# Changing a nanobody at its interface with a bacterial methyltransferase domain

The target was a bacterial methyltransferase domain-containing protein, possibly a single domain of it. Its binding site consisted largely of loops, with several phenylalanines and prolines among charged and polar residues.

Target sequence: MWENRFATSPDYVFGTAPAQFMVDHRDHLIKGATALAVADGEGRNSVYMAEQGMDVTALEFAPSAIARAHKLASERGVSVEFLQRDIMNEPWPARTYDLVAGIFIQFVGPDGRRQQFQRMKDATKPGGLVMLHGYRPEQLDYGTGGPPNAENMYTEVILRAAFVGWDILVLKEYDREVQEGRGHSGMSALIDLIARKPA

Starting nanobody: EVQLVESGGGLVQPGGSLTLSCAASGSTISGMPAAWYRQAPGKKRELVAGISIDGGTNYMDSVKGRFTISRDNAKNSVYLQMNSLRAEDTAVYYCAASVGMSGRLGYWGQGTLVTVSS

This is the structural model for those sequences.
Amino acid sequence: MWENRFATSPDYVFGTAPAQFMVDHRDHLIKGATALAVADGEGRNSVYMAEQGMDVTALEFAPSAIARAHKLASERGVSVEFLQRDIMNEPWPARTYDLVAGIFIQFVGPDGRRQQFQRMKDATKPGGLVMLHGYRPEQLDYGTGGPPNAENMYTEVILRAAFVGWDILVLKEYDREVQEGRGHSGMSALIDLIARKPA
Amino acid sequence: EVQLVESGGGLVQPGGSLTLSCAASGSTISGMPAAWYRQAPGKKRELVAGISIDGGTNYMDSVKGRFTISRDNAKNSVYLQMNSLRAEDTAVYYCAASVGMSGRLGYWGQGTLVTVSS
Repeated sequence: MWENRFATSPDYVFGTAPAQFMVDHRDHLIKGATALAVADGEGRNSVYMAEQGMDVTALEFAPSAIARAHKLASERGVSVEFLQRDIMNEPWPARTYDLVAGIFIQFVGPDGRRQQFQRMKDATKPGGLVMLHGYRPEQLDYGTGGPPNAENMYTEVILRAAFVGWDILVLKEYDREVQEGRGHSGMSALIDLIARKPA
Repeated sequence: EVQLVESGGGLVQPGGSLTLSCAASGSTISGMPAAWYRQAPGKKRELVAGISIDGGTNYMDSVKGRFTISRDNAKNSVYLQMNSLRAEDTAVYYCAASVGMSGRLGYWGQGTLVTVSS
């Protein structure tokens, strides 16, 4: 039995559309500004930022995901600087960015997350933004995917504490039906952060 | 293209043990987040056990102390050791693994049936 009458593209596990979070906040995707996409995966978000006219660098480790991201950028007629990097153990680019985005980057526990967030903060220009989008621990109750470990997920308390001293523009917990390729389908427990680094 | 193939399911009596294996091909899942899910007839798919990139494990309450998730990076494989099996453990068990470093489990196997019956 077909879930859909037409199969989704088998090449892109999470599809080619940006996360709805990126679309909802596209006013922050400023033409000509620089962006770093952390753990970009298959390119759906980095390509969207480039389509908004941003100068985008994307970090991902998996060669197959990077290859799909290159293809997507080519098909959409945009340029993204795709860099193969182990986000935790290899140097990030030596520059800073107007926007640093982490969309579903919950692959480490609390100590690794502290390091990950510090690297994102260091990569953000004074007055620049960090954008985070991910799951809450309640996601485990839905069974629709996401990280397998509750301690890797975010709460409002965790994110507020992590960005003390920043200007919190968005910090919102919500549930939403998510359909992102064959890799995620169904009700999801989500949390968003947009924070501005002090000048 | 990553394929996950589960094996090791079967019929077992209550109190018995099984080891489920999940072999990945096409690309490595070594060191990436992975999990076992299960789905019994008429029920929602539920997370059974997960293992994060840093080796931390998570288990649903009803399997704690009985099930152990592990991985063998050299074999590009993830395992679920199931001990002291109960009738309520009867389900199709699915292996899942992360797509790149995103932390979302986007690769899924076809499942292996575990039946616990006297």

Residues are numbered sequentially along each chain, not by an antibody scheme. All structures, and all judgements of whether a change helped binding, were computed rather than measured.

In the starting model, the binder's CDR3 loop placed Val99 against target Val13, Phe14 and Glu42, and Met101 against target Phe61, Ile87 and Phe107, while its Arg104 formed a salt bridge with target Glu180. CDR2 met the target loops around Phe107 and Pro148, and CDR1 touched target Phe61. Each step was made on, and compared with, the best design so far, called the parent sequence.

## Step 1: I53E

Binder Ile53, in CDR2, rested against target Phe107 and Val108 and was changed to glutamate. Modelled in complex with the target, the variant was seemingly a far weaker binder. It had no reliable pose, so its contacts were unknown, but a charge beside two hydrophobic side chains would probably be costly to bury.

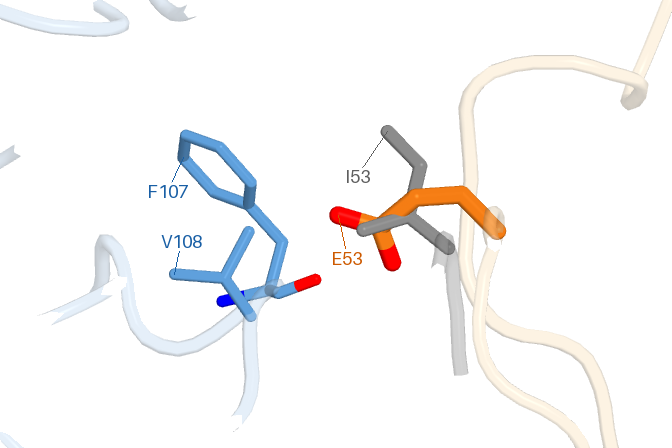
I53E laid onto the parent's pose, with the old side chain gray, the new one orange, and target Phe107 and Val108 blue. Each close-up shows one of several predicted models, with close polar atoms joined by dashes; the discussion ignores those that don't recur across predictions.

## Step 2: I53A

The same isoleucine, beside target Phe107 and Val108, was shortened to alanine. The nanobody ended up with far better predicted binding, and I53A was carried forward. Ala53 still touched target Phe107 and added a backbone-to-backbone hydrogen bond with it, while binder Asp54 took over the contact with target Val108. The smaller side chain probably let the two backbones approach.

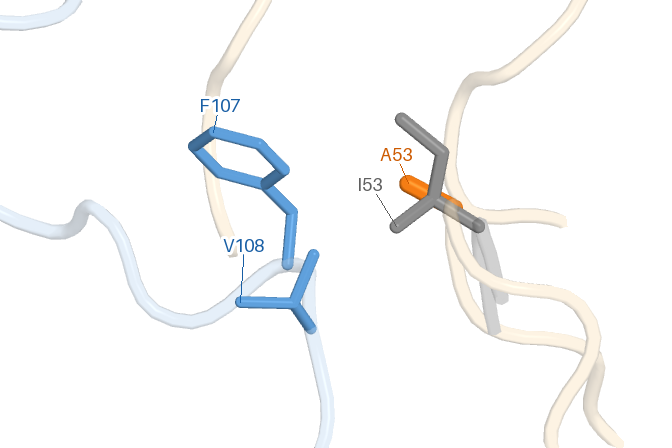
I53A beside target Phe107 and Val108.

## Step 3: N58D

This step examined aspartate in place of binder Asn58, a CDR2 residue that hydrogen-bonded to the backbone of target Pro148 and lay against Asn149. Predicted binding was essentially unaffected, and the parent sequence stayed. Asp58 only grazed target Asn149 and Ala150. Aspartate lacks the amide donor, so that hydrogen bond was apparently dispensable.

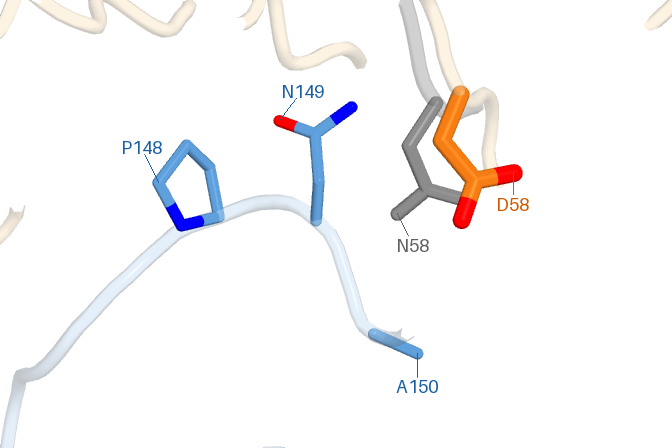
N58D with target Pro148, Asn149 and Ala150.

## Step 4: D54S

Binder Asp54 touched target Val108 and hydrogen-bonded to the backbone of Gly109. Given serine there, the nanobody was expected to bind far less strongly, and the change was dropped. No dependable pose emerged. Serine may have been too short to replace the carboxylate as an acceptor for the target backbone.

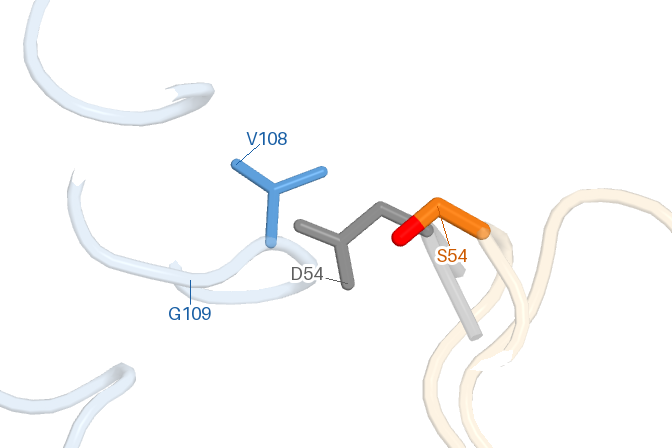
D54S laid onto the parent's pose, near target Val108 and Gly109.

## Step 5: N58L

Binder Asn58, still contacting target Pro148 and Asn149, became leucine. With N58L in place, predicted engagement was far worse than for the parent sequence, and the binder could not be placed with confidence. Since aspartate had lost the hydrogen bond harmlessly, the likelier problem was a branched, nonpolar group beside the target's polar asparagine and backbone.

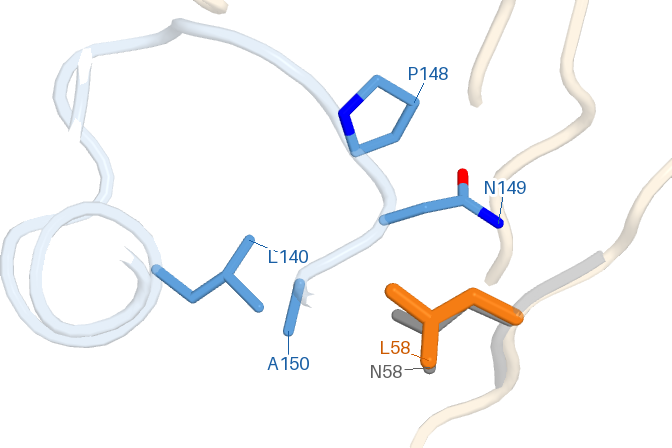
N58L laid onto the parent's pose, with target Leu140, Pro148, Asn149 and Ala150.

## Step 6: G50H

Histidine replaced binder Gly50, a CDR2 residue that lightly brushed target Pro148 and Asn149. The modelled variant appeared to be a much weaker binder and was discarded. Its pose was uncertain, but a ring where there had been no side chain may have crowded this target loop.

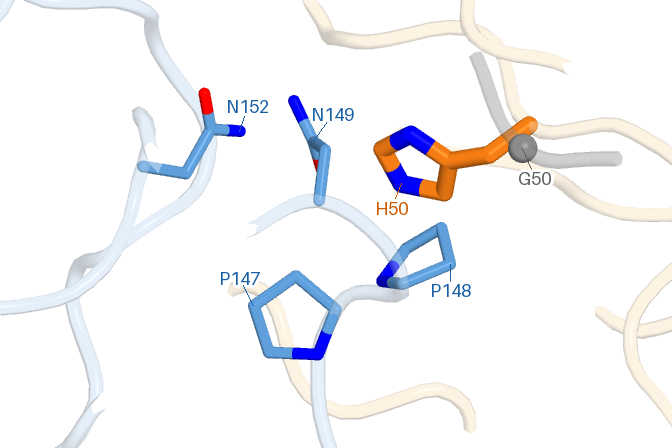
G50H with target Pro147, Pro148, Asn149 and Asn152.

## Step 7: V99W/S102R

In CDR3, tryptophan replaced Val99, which sat against target Val13, Phe14 and Glu42, and arginine replaced Ser102, which skimmed target Phe14, Phe104 and Phe107. The nanobody ended up with far worse predicted binding, so neither was kept. There was no trustworthy pose. Either enlargement could have disrupted a closely fitted loop, and their effects could not be separated.

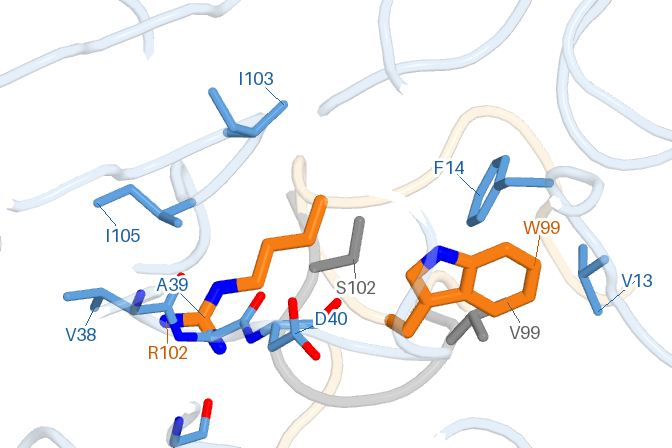
V99W/S102R laid onto the parent's pose, with target residues including Val13, Phe14, Ala39 and Ile105.

## Step 8: P33W/G100H

Here binder Pro33, in CDR1 against target Phe107, became tryptophan, and binder Gly100, in CDR3 just reaching target Glu60 and Ala62, became histidine. Computed binding was greatly diminished, and the parent sequence stood. No convincing pose was found. Crowding by one or both new rings was plausible, though neither was tested alone.

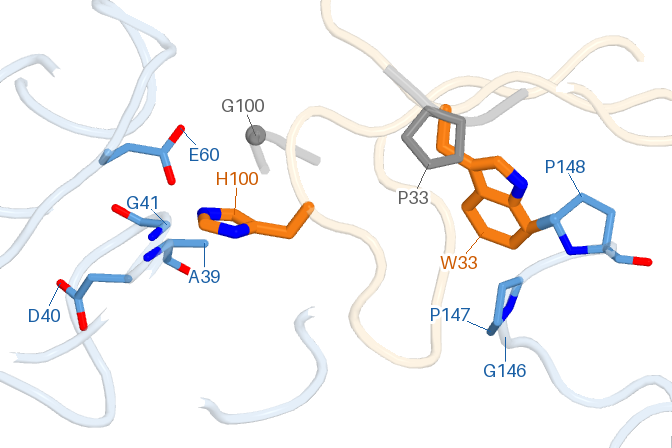
P33W/G100H with target residues including Ala39, Glu60, Pro147 and Pro148.

## Step 9: M32V/G100L

Binder Met32 made only glancing contact with target Phe61 and Ala62, as binder Gly100 did with target Glu60 and Ala62. With these changed to valine and leucine respectively, the nanobody was expected to bind far less strongly, and the pair was dropped.

Val32 had no stable contact, and Leu100 met target Phe14. Binder Arg104 gained target His184, while binder Met101 lost its packing against target Glu60. Both variants that filled position 100 fared badly, suggesting a need for glycine's small size or flexibility, but each carried a second change.

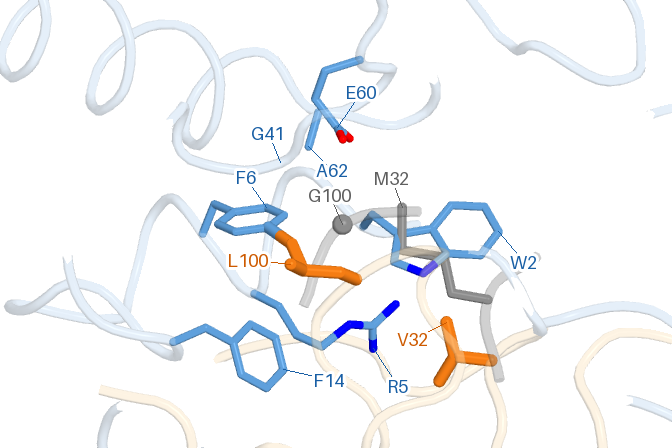
M32V/G100L with target residues including Phe14, Gly41, Glu60 and Ala62.

## Step 10: S30R

Binder Ser30, in CDR1, had no consistent contact with the target. With arginine in its place, predicted engagement was better than for the parent sequence, and S30R joined I53A. Arg30 lay against target Phe61, and binder Thr28 now did too. The long side chain probably helped by reaching an aromatic surface that serine could not.

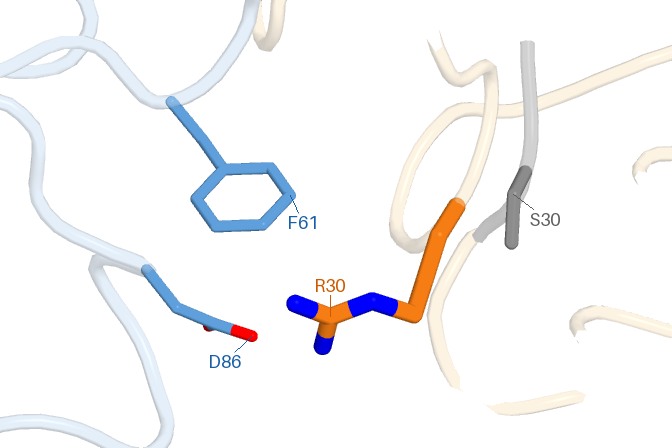
S30R with target Phe61 and Asp86.

## Step 11: M32F

Binder Met32, which in this parent rested on target Ala62, became phenylalanine. In the modelled complex the variant was seemingly a weaker binder, and it was set aside.

Phe32 met target Phe61, and binder Lys44 and Gly103 gained hydrogen bonds to the backbones of target Asp141 and Phe104, respectively. However, binder Thr28 lost target Phe61, and binder Val99 lost target Val13 and Glu42. The rigid ring may have shifted the binder at the expense of more useful contacts.

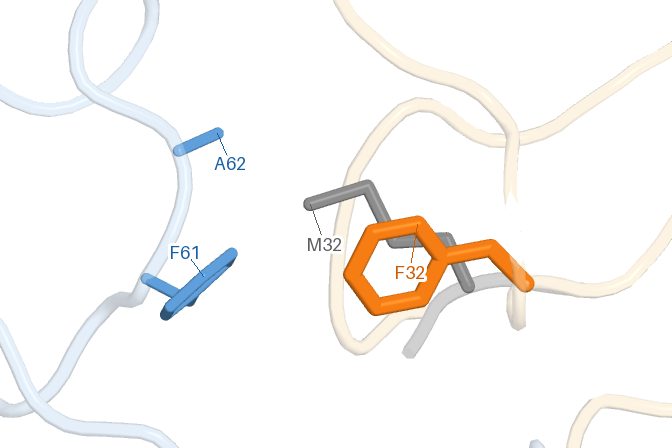
M32F beside target Phe61 and Ala62.

## Step 12: G50L

Binder Gly50, marginally in touch with target Pro148 and Asn149, was changed to leucine. Predicted binding ended up far worse, and glycine stayed. As with histidine, no reliable pose resulted. The similar outcome for two chemically different side chains pointed to a lack of room.

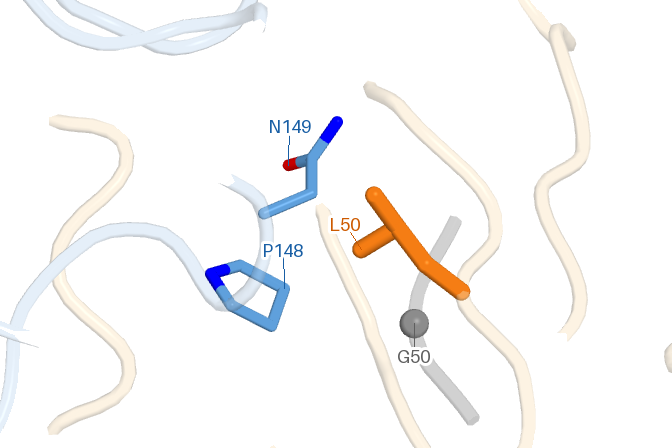
G50L beside target Pro148 and Asn149.

## Step 13: D54S

Here D54S was examined in the parent sequence containing Arg30, where Asp54 still contacted target Val108 and the Gly109 backbone. Predicted binding was sharply diminished, so aspartate was retained.

Ser54 only brushed target Phe107, Val108 and Gly109, without the hydrogen bond. Binder Thr28 lost target Phe61, and binder Met101 lost target Ala39. New salt bridges from binder Glu1 to target Arg68 and Arg182 evidently did not compensate, which supported the idea that Asp54 anchored CDR2.

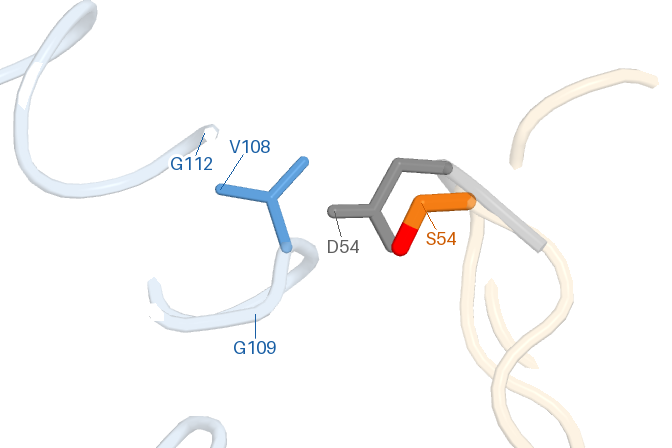
D54S with target Val108, Gly109 and Gly112.

## Step 14: T28I/A53I

Binder Thr28 touched target Phe61, while binder Ala53 lay against target Phe107 and shared a backbone hydrogen bond with it. With isoleucine at both positions, the nanobody was expected to bind much less strongly, and neither change was kept.

Ile28 made no lasting contact, and Ile53 touched target Phe107 without the hydrogen bond. Binder Met32, Ala35 and Asp54 lost target Ala62, Pro148 and Val108, respectively, although binder Tyr37 gained target Gly143. Reversing step 2 probably explained much of the decline, while the share due to T28I remained unknown.

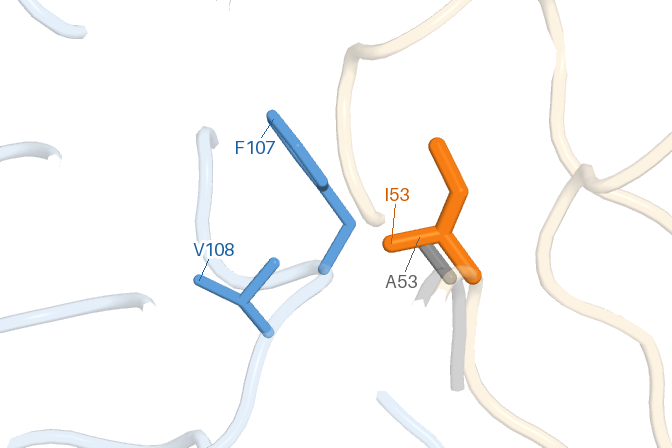
A53I beside target Phe107 and Val108.

## Step 15: P33L/N58D

Leucine replaced binder Pro33, which touched target Phe107, and aspartate replaced binder Asn58, which contacted target Asn149 and the Pro148 backbone. With both in place, predicted engagement was better than for the parent sequence, and both were kept.

Leu33 spanned target Phe107, Pro147 and Pro148, and Asp58 lay against target Asn149. Binder Glu1 gained salt bridges with target Arg68 and Arg182, and binder Gly103 gained a backbone hydrogen bond with target Phe104. Binder Met32 and Leu105 lost target Ala62 and Pro148, respectively. Because N58D alone had been neutral, leucine's wider hydrophobic contact was the likelier cause, although that earlier comparison used a different parent.

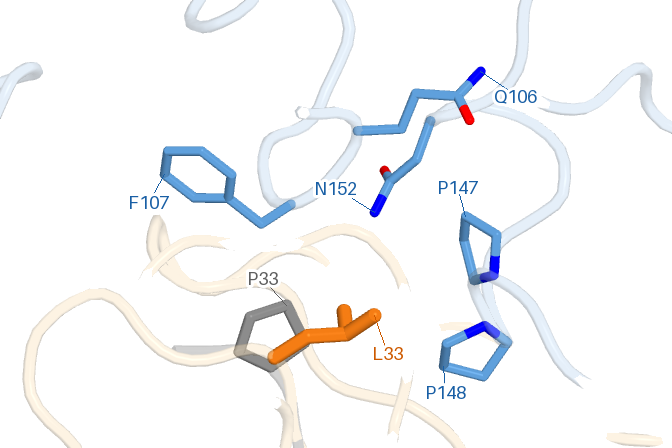
P33L with target Gln106, Phe107, Pro147, Pro148 and Asn152.

## The resulting design

The best design carried S30R/P33L/I53A/N58D and was predicted to bind far better than the starting nanobody. Its interface was modelled with confidence, and in it binder Arg30 also formed salt bridges with target Asp86 and Glu90.

Final sequence: EVQLVESGGGLVQPGGSLTLSCAASGSTIRGMLAAWYRQAPGKKRELVAGISADGGTDYMDSVKGRFTISRDNAKNSVYLQMNSLRAEDTAVYYCAASVGMSGRLGYWGQGTLVTVSS

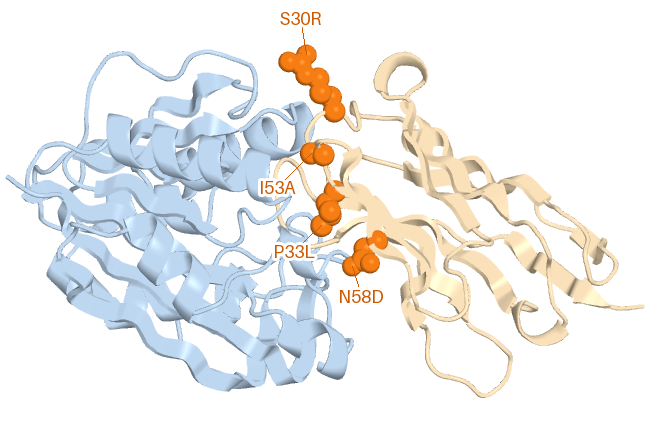
The whole final complex, with the target pale blue, the binder pale orange and the side chains that differ from the start as orange spheres.

## What this target wants from a binder

In CDR2, the predictions favored a close approach: glycine at 50, a small alanine at 53 against target Phe107, and aspartate at 54 to reach the backbone of target Gly109. Binder position 58 accepted polar asparagine or aspartate. In CDR1, they favored more reach, with arginine at 30 beside target Phe61 and its acidic neighbours, and probably leucine at 33 across target Phe107, Pro147 and Pro148.

Every improved design kept the CDR3 core of hydrophobic Val99 and Met101 and positively charged Arg104, though the last two were never varied. The predictions argued against bulk at binder position 50, glutamate or isoleucine at 53, serine at 54, leucine at 58 and phenylalanine at 32. They also disfavored larger residues at 99, 100 and 102 and tryptophan at 33, with less certainty because those were tried only in pairs.